# Reading a nanobody's interface with a NUDIX hydrolase

The target is a NUDIX hydrolase from Butyricicoccus.

Target sequence: MSPELIKRLTEHQPSLIGLEQCRQAAVLIPLLETPDGVQIVLEQRSPKLKHQPRDICLPGGAIEAGETPRQAAVREACEELLLRPEQIQVFGLMDVLHTNTLMLYPYAAKLTDYDMTYSTAEVERVFCVPLSFFQTQKPEQYRITLPVHPPEDFPLSRIVGGKQYQWRERREDIVFYQYQDWTIWGITAKILQAFARITR

Starting nanobody, with each chain numbered sequentially: QVQLVESGGGLVQAGGSLRLSCAASGYTDGIKRMGWYRQAPGKERELVAGINFLIGRIYYADSVKGRFTISRDNAKNTVYLQMNSLKPEDTAVYYCAAKLLDRFVGPYWGQGTQVTVSS

Folding the sequences together gives this model.
């Protein structure tokens, strides 16, 4: 075994396979202290947006070059909620959500002097949900299946079984919370479910 | 869809100045920020300066504060980077980028313009 090979194996810094193909995103879980307890600030996406108009989400977006996930979460919250950075006190990184295409980093933070402001270009409205709602309400959960559709030029003849190959069925769990008339579902609901568990 | 065209790069002596411009076309109403990144050989691309069109906030990397100024021409959807007191370490390919309101779209990049600062 060559010294060069040994050196490469010994000095390798591990990463995640497929990470370079994932979108890197960060969100803020914005917390308000009120006399009635801790509230989580959520956004409804503007109906003018091309993707997921009117969906309920947390402030956030893609991590930009040269930026840490924490910096991205804070920057996006400042832009979307019209905050100054000094109004945001970050507690830390919460559980990271991953998919085949996404690494999403949620940061819990306290907001101070927040007057329910938001950018009307990106956000239709903001609202609060008590942290206790997520701590006590059991969300609905649905499992969906994702069929495999190989392209026409997929080399089935090169694999054992050929056209009869038995693809594993892919499954995805979709979480729903209903708060008043607000439906909070999908990735946002998964993040808040995991967050609520941490806070117990 | 957004197209970005950079211009203004070139060779300049240390201490000199250059002005980069970036013209945006296409779906420009959806742009919330534009900025300049740079990438030197063997290094990662880094944000140099940015301007948020919605809230007016401007960012500069520490390495360029006081020397570089980002500005925009609203009528032309054009962003400029005035680079003064240039140093050899400013040598890089400079890229214009546009970040859209919809977090699921973009970002968009220009092709880049070379800036070379001789000592």
């Amino acid at each position: 075994m060559s010294p060069e090979l040994i050196k490469r194996l010994t000095e390798h810094q591990p990463s995640l396979i497929g990470l370079e193909q994932c979108r890197q995103a960060a969100v803020l879980i914005p917390l308000l202290e009120t006399p009635d307890g801790v509230q989580i600030v959520l956004e409804q996406r503007s109906p003018k947006l091309k993707h997921q108009p009117r969906d309920i989400c947390l402030p956030g977006g893609a991590i930009e070059a040269g930026e840490t996930p924490r910096q991205a979460a804070v920057r996006e919250a400042c832009e979307e909620l019209l905050l100054r950075p000094e109004q945001i006190q970050v507690f830390g990184l919460m559980d990271v959500l991953h998919t085949n295409t996404l690494m999403l980093y949620p940061y819990a933070a306290k907001l101070t002097d927040y007057d329910m402001t938001y950018s009307t270009a990106e956000v239709e409205r903001v609202f609060c949900v008590p942290l206790s709602f997520f701590q006590t309400q059991k969300p609905e959960q649905y499992r969906i299946t994702l069929p495999v559709h190989p392209p026409e030029d997929f080399p089935l003849s090169r694999i054992v079984g050929g056209k009869q190959y038995q693809w594993r069925e892919r499954r995805e769990d979709i979480v729903f919370y209903q708060y008043q008339d607000w439906t909070i579902w999908g990735i946002t609901a998964k993040i808040l479910q995991a967050f609520a568990r941490i806070t117990r | 869809q957004v197209q970005l065209v950079e211009s203004g790069g070139g060779l300049v002596q240390a201490g000199g100045s250059l002005r980069l411009s970036c013209a945006a076309s296409g779906y420009t109403d959806g742009i919330k920020r534009m900025g300049w990144y740079r990438q030197a050989p063997g290094k990662e691309r880094e944000l140099v300066a940015g301007i948020n069109f919605l809230i007016g906030r401007i960012y500069y990397a520490d390495s360029v504060k006081g020397r570089f100024t980002i500005s925009r021409d609203n009528a032309k959807n054009t962003v400029y980077l005035q680079m003064n007191s240039l140093k050899p370490e400013d040598t890089a390919v400079y890229y214009c980028a546009a970040k859209l309101l919809d977090r699921f779209v973009g970002p968009y990049w220009g092709q880049g313009t070379q800036v070379t600062v001789s000592s």

Every structure and change in binding described here is computed by a model that judges predicted interfaces, not measured.

## CDR3 and CDR2

What happens when the binder's CDR3 takes R103Q and V105T together? The variant ranks worse, so the starting design remains the baseline. Binder R103 forms a salt bridge with target E80 and hydrogen bonds to the backbone of target L58 and G60, whereas V105 only grazes target H51. The variant cannot be placed reliably on the target. Losing arginine's charge and reach is the likelier cause, though the substitutions are not tested separately.

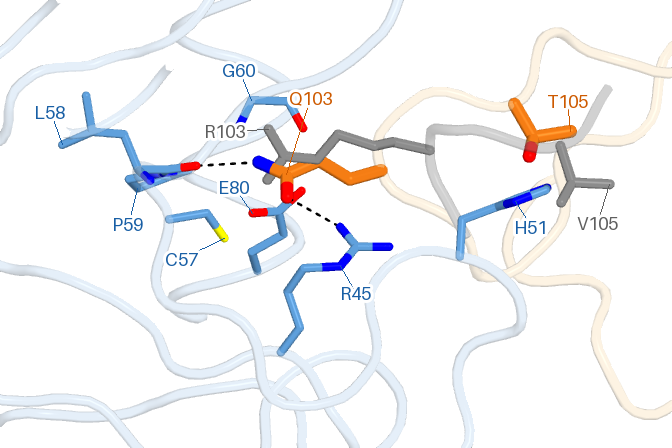
R103Q and V105T, with old side chains in gray, new ones in orange, and target residues including H51, L58, G60 and E80 in blue. Throughout, dashed lines are the polar contacts of just the one model drawn; the description keeps to bonds found in a majority of the models.

How does L54V, a shorter hydrophobic side chain in CDR2, fare? It ranks better and becomes the baseline. The leucine rests against target A121, while the valine merely brushes target S119. A smaller residue may sit more easily beside this target loop, but the contacts do not explain the gain.

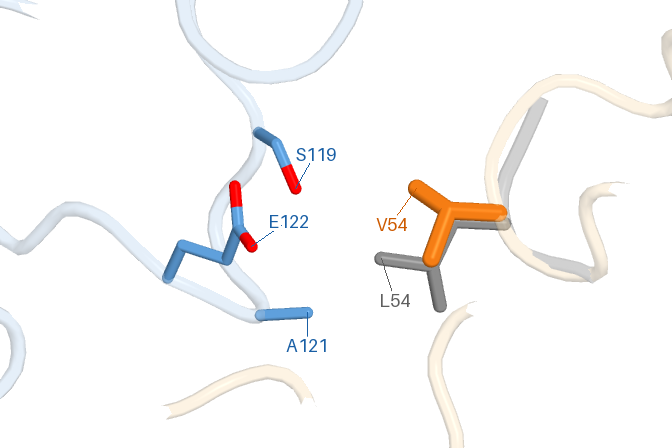
L54V beside target S119, A121 and E122.

What if CDR3 carries R103Y and F104L? This pair ranks far worse. In the baseline, binder R103 pairs with target E43 and E80, and F104 lies against target R45, H51 and Q52. No dependable pose emerges for the variant. Tyrosine cannot form those salt bridges and leucine lacks the broad aromatic face, so either loss could contribute.

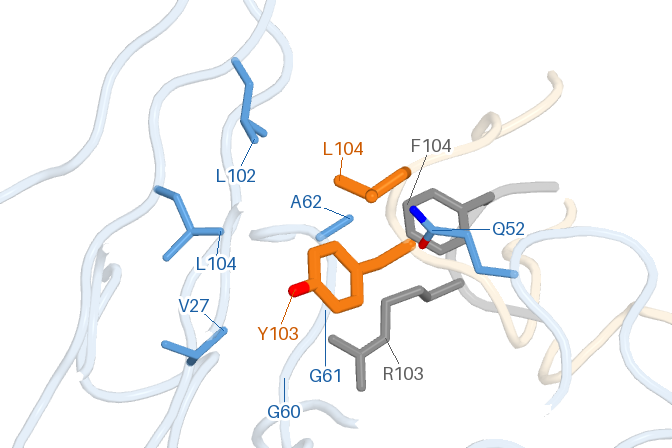
R103Y and F104L among target V27, Q52, G60, G61, A62, L102 and L104.

## CDR1 and the neighboring loops

Where does R33Q in CDR1, together with V54Y in CDR2, leave the design? It ranks far worse, and its bound position is uncertain. Binder R33 makes salt bridges with target E64 and E79, which a neutral glutamine cannot replace. Tyrosine also adds bulk where a smaller residue was favored, so the charge may be only part of the story.

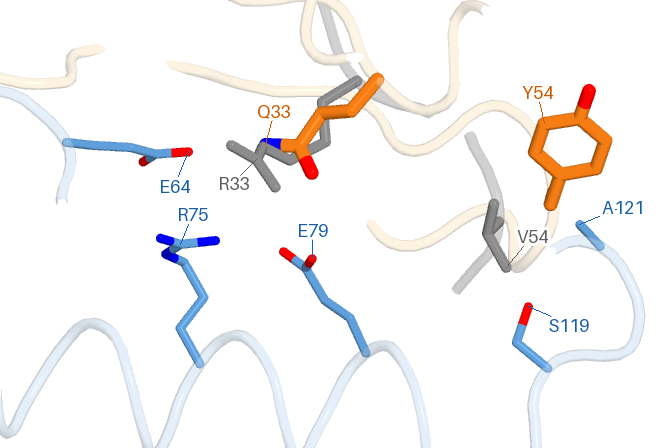
R33Q and V54Y with target E64, R75, E79, S119 and A121.

How about K32H in CDR1 with R57I in CDR2? The result again ranks far worse. Binder K32 sits among target E76, E79 and E122 and pairs with each, while R57 only skims target C78, L83 and P85. There is no trustworthy new pose to inspect. Histidine, shorter and mostly neutral, probably suits that acidic cluster poorly, but R57I removes a positive charge too.

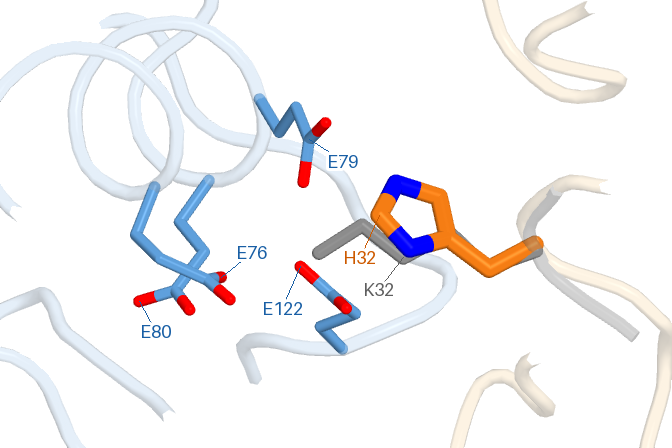
K32H laid onto the earlier design's pose, near target E76, E79, E80 and E122.

And if K32H comes with D102Y in CDR3 instead? That combination also ranks far worse, with no reliable placement. Besides the lysine, it gives up binder D102, which pairs with target R45 and hydrogen bonds to the target loop at K50 and H51. Suspicion falls on K32H as the shared substitution, although it never appears alone.

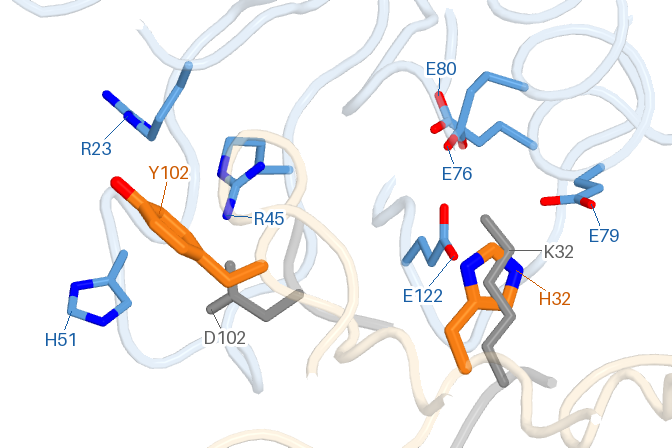
D102Y and K32H with target R45, H51, E76, E79 and E122.

What comes of R57K in CDR2 with D102T in CDR3? The variant ranks worse than the baseline. Binder K57 finds no lasting partner, and T102 still leans on target H51 but lacks the aspartate's salt bridge and hydrogen bonds. Elsewhere, binder T28 and D29 pick up contacts with the target's K50–H51 loop, while R103 loses its salt bridges to target E43 and E80. The new CDR1 contacts apparently do not make up for what CDR3 gives away.

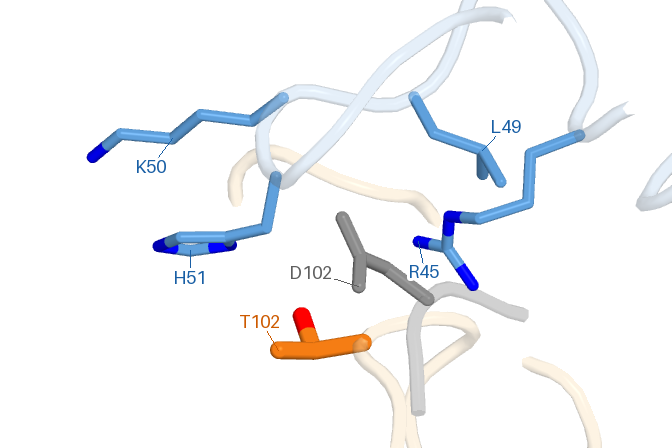
D102T beside target R45, L49, K50 and H51.

What does R33Y do on its own in CDR1? It ranks far worse, and here the effect belongs to a single substitution. The model cannot settle on a pose once the arginine that bridges target E64 and E79 is gone. Target R75 carries a like charge nearby, yet attraction to the glutamates seems to outweigh that repulsion.

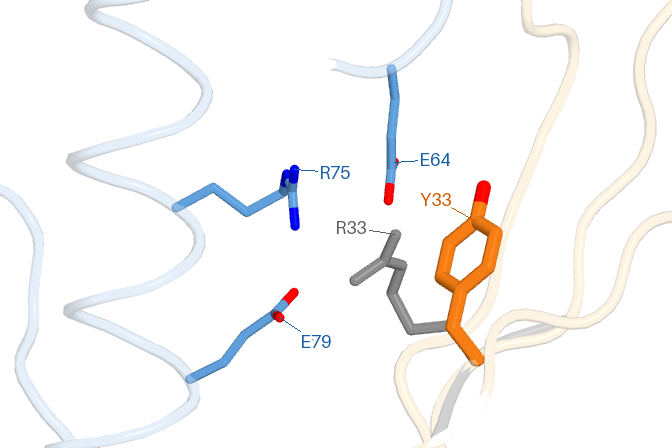
R33Y laid onto the earlier design's pose, with target E64, R75 and E79.

## Around the target's K50–H51 loop

What follows from G30D in CDR1 and the charge reversal D102R in CDR3? The design ranks better, and both substitutions enter the baseline. Where glycine had no stable contact, binder D30 forms a salt bridge with target K50. Binder R102 stays against target H51, but loses the pairing with target R45 and approaches the like charge of target R23.

In CDR2, binder I55 now meets target L82 and R57 hydrogen bonds to the backbone of target L83, while N52 loses its hydrogen bond to target E79. The new salt bridge and these shifts plausibly outweigh the losses, but neither substitution can take the credit alone.

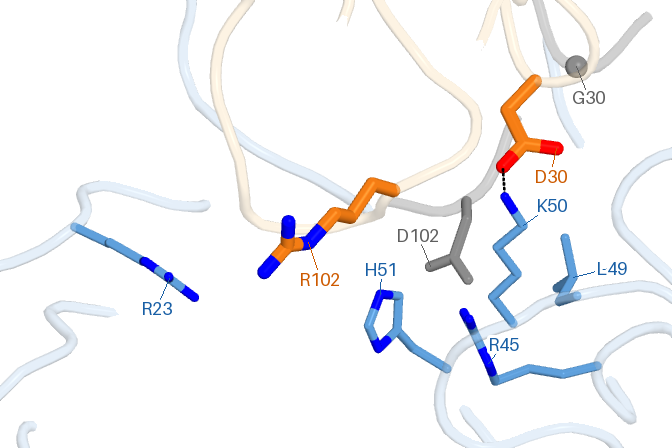
D102R and G30D with target R23, R45, L49, K50 and H51.

What if R102D restores the aspartate in CDR3 while R57K changes CDR2? This variant ranks worse. Binder D102 regains its salt bridge with target R45 and its hydrogen bonds to the loop, but D30 lets go of target K50. Binder K57 also lacks the arginine's bond to the backbone of target L83. The aspartates at 30 and 102 may be unable to engage the same loop at once, though the lysine could equally explain the decline.

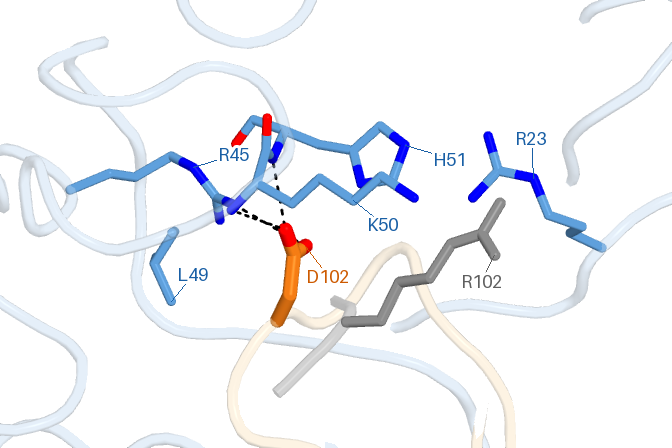
R102D near target R23, R45, K50 and H51.

## The flanks of CDR3

How does CDR3 respond to the aromatic pair L101F and G106W? The variant ranks far worse. In the baseline, binder L101 lies against target E122, and G106 just reaches target A62. Large rings may crowd these places, or the loop may need glycine's flexibility. With no credible pose for the variant, both remain guesses.

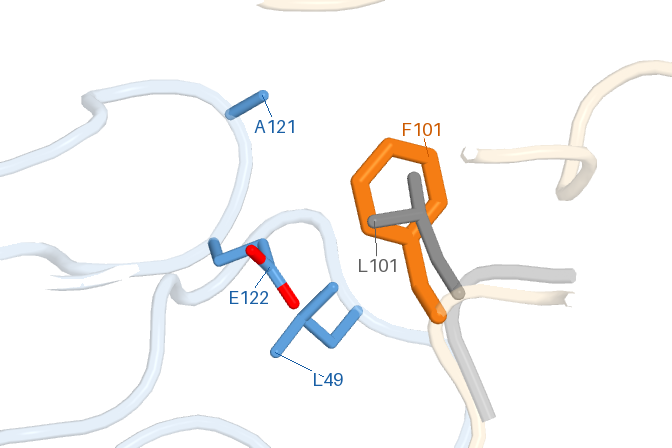
L101F beside target L49, A121 and E122.

What about N52S in CDR2 with P107L in CDR3? Together they rank better, and both are carried forward. Binder S52 gives up the asparagine's faint touch on target E79, while L107 settles against target E64, where proline made no steady contact. Binder R57 also gains a hydrogen bond to the backbone of target C78, and L101 reaches target L49. Added packing or a loop freed from proline may explain the gain, though the serine could contribute.

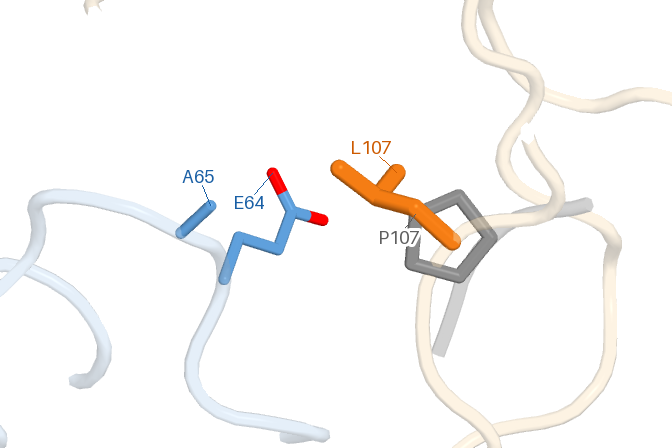
P107L beside target E64 and A65.

## The arginines of the three loops

What happens with asparagine in both CDR1 and CDR3, as D30N and R103N? The design ranks far worse. Binder N30 loses the salt bridge with target K50. Binder R103 hydrogen bonds to the backbone of target L58, G60 and A62, whereas N103 makes only glancing contacts in that pocket. Asparagine is probably too short to fill it, and all the variants that replace R103 rank worse, though each carries a second substitution.

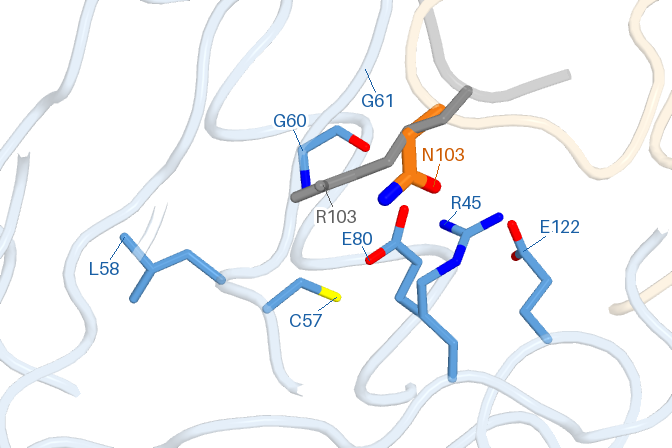
R103N among target R45, C57, L58, G60, G61, E80 and E122.

How does R57L alone, in CDR2, compare with the baseline? It ranks far worse. By now binder R57 lies along target L82 and hydrogen bonds to the backbone of target C78 and L83, and leucine keeps no lasting contact there. Its side chain cannot donate hydrogen bonds, which likely matters at the end of a target helix, where backbone carbonyls tend to be exposed. A residue that looked marginal in an earlier baseline is important in this one.

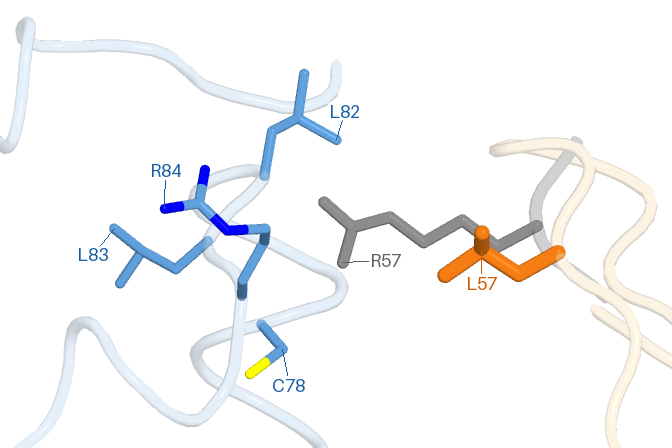
R57L with target C78, L82, L83 and R84.

What is the effect of R33Y in CDR1 together with L107W in CDR3? The pair ranks far worse and yields no convincing pose. Binder R33 pairs with target E64 and E79, and L107 also touches E64, so both substitutions disturb the same patch. R33Y alone was enough for a large drop earlier, which leaves the tryptophan's own effect unknown.

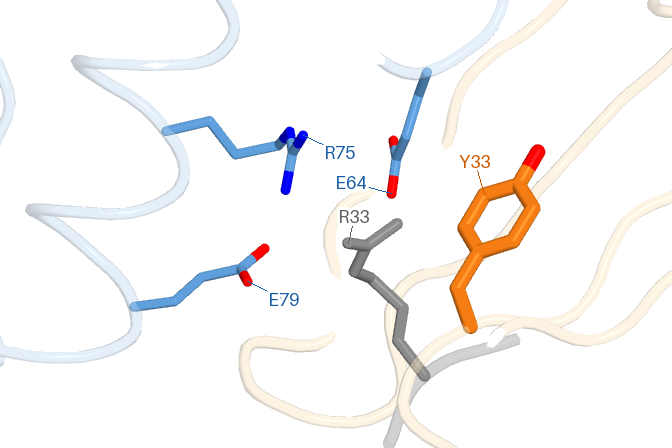
R33Y near target E64, R75 and E79.

## The whole interface

The best design carries G30D, N52S, L54V, D102R and P107L. It ranks far better than the start, and its interface is predicted with confidence.

Final sequence: QVQLVESGGGLVQAGGSLRLSCAASGYTDDIKRMGWYRQAPGKERELVAGISFVIGRIYYADSVKGRFTISRDNAKNTVYLQMNSLKPEDTAVYYCAAKLLRRFVGLYWGQGTQVTVSS

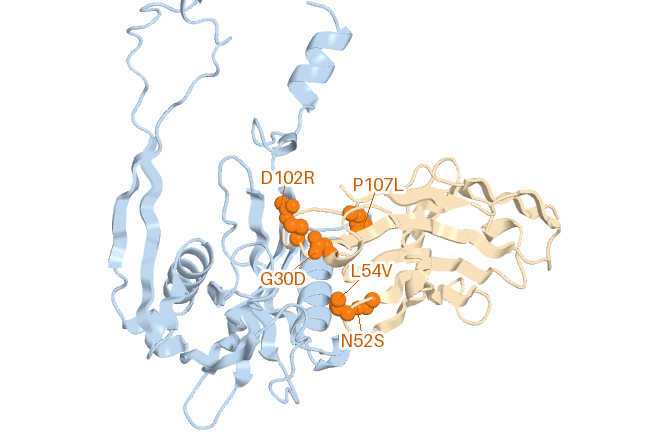
The final complex, with the target in pale blue, the binder in pale orange and the side chains that differ from the start as orange spheres.

So what does this target want from a binder? The predictions favor long, positive side chains facing its glutamates and exposed backbone. The clearest cases are binder R33, against target E64 and E79, and R57, against the backbone of target C78 and L83. Paired substitutions also support keeping binder K32 among target E76, E79 and E122, and R103 along the target's L58–A62 stretch.

Around that core, the predictions favor an aspartate at binder position 30 facing target K50, in combination with arginine at 102 against target H51. Moderately sized hydrophobic residues supply packing: binder V54 on target A121, I55 on target L82, L101 on target L49 and L107 on target E64. Binder F104 adds an aromatic face against target A25, L102 and L104.

The predictions disfavor neutral replacements at binder positions 32, 33, 57 and 103. They also argue for caution with new aromatic rings, since every variant that introduces one ranks far worse, although most of those lose a charged side chain as well.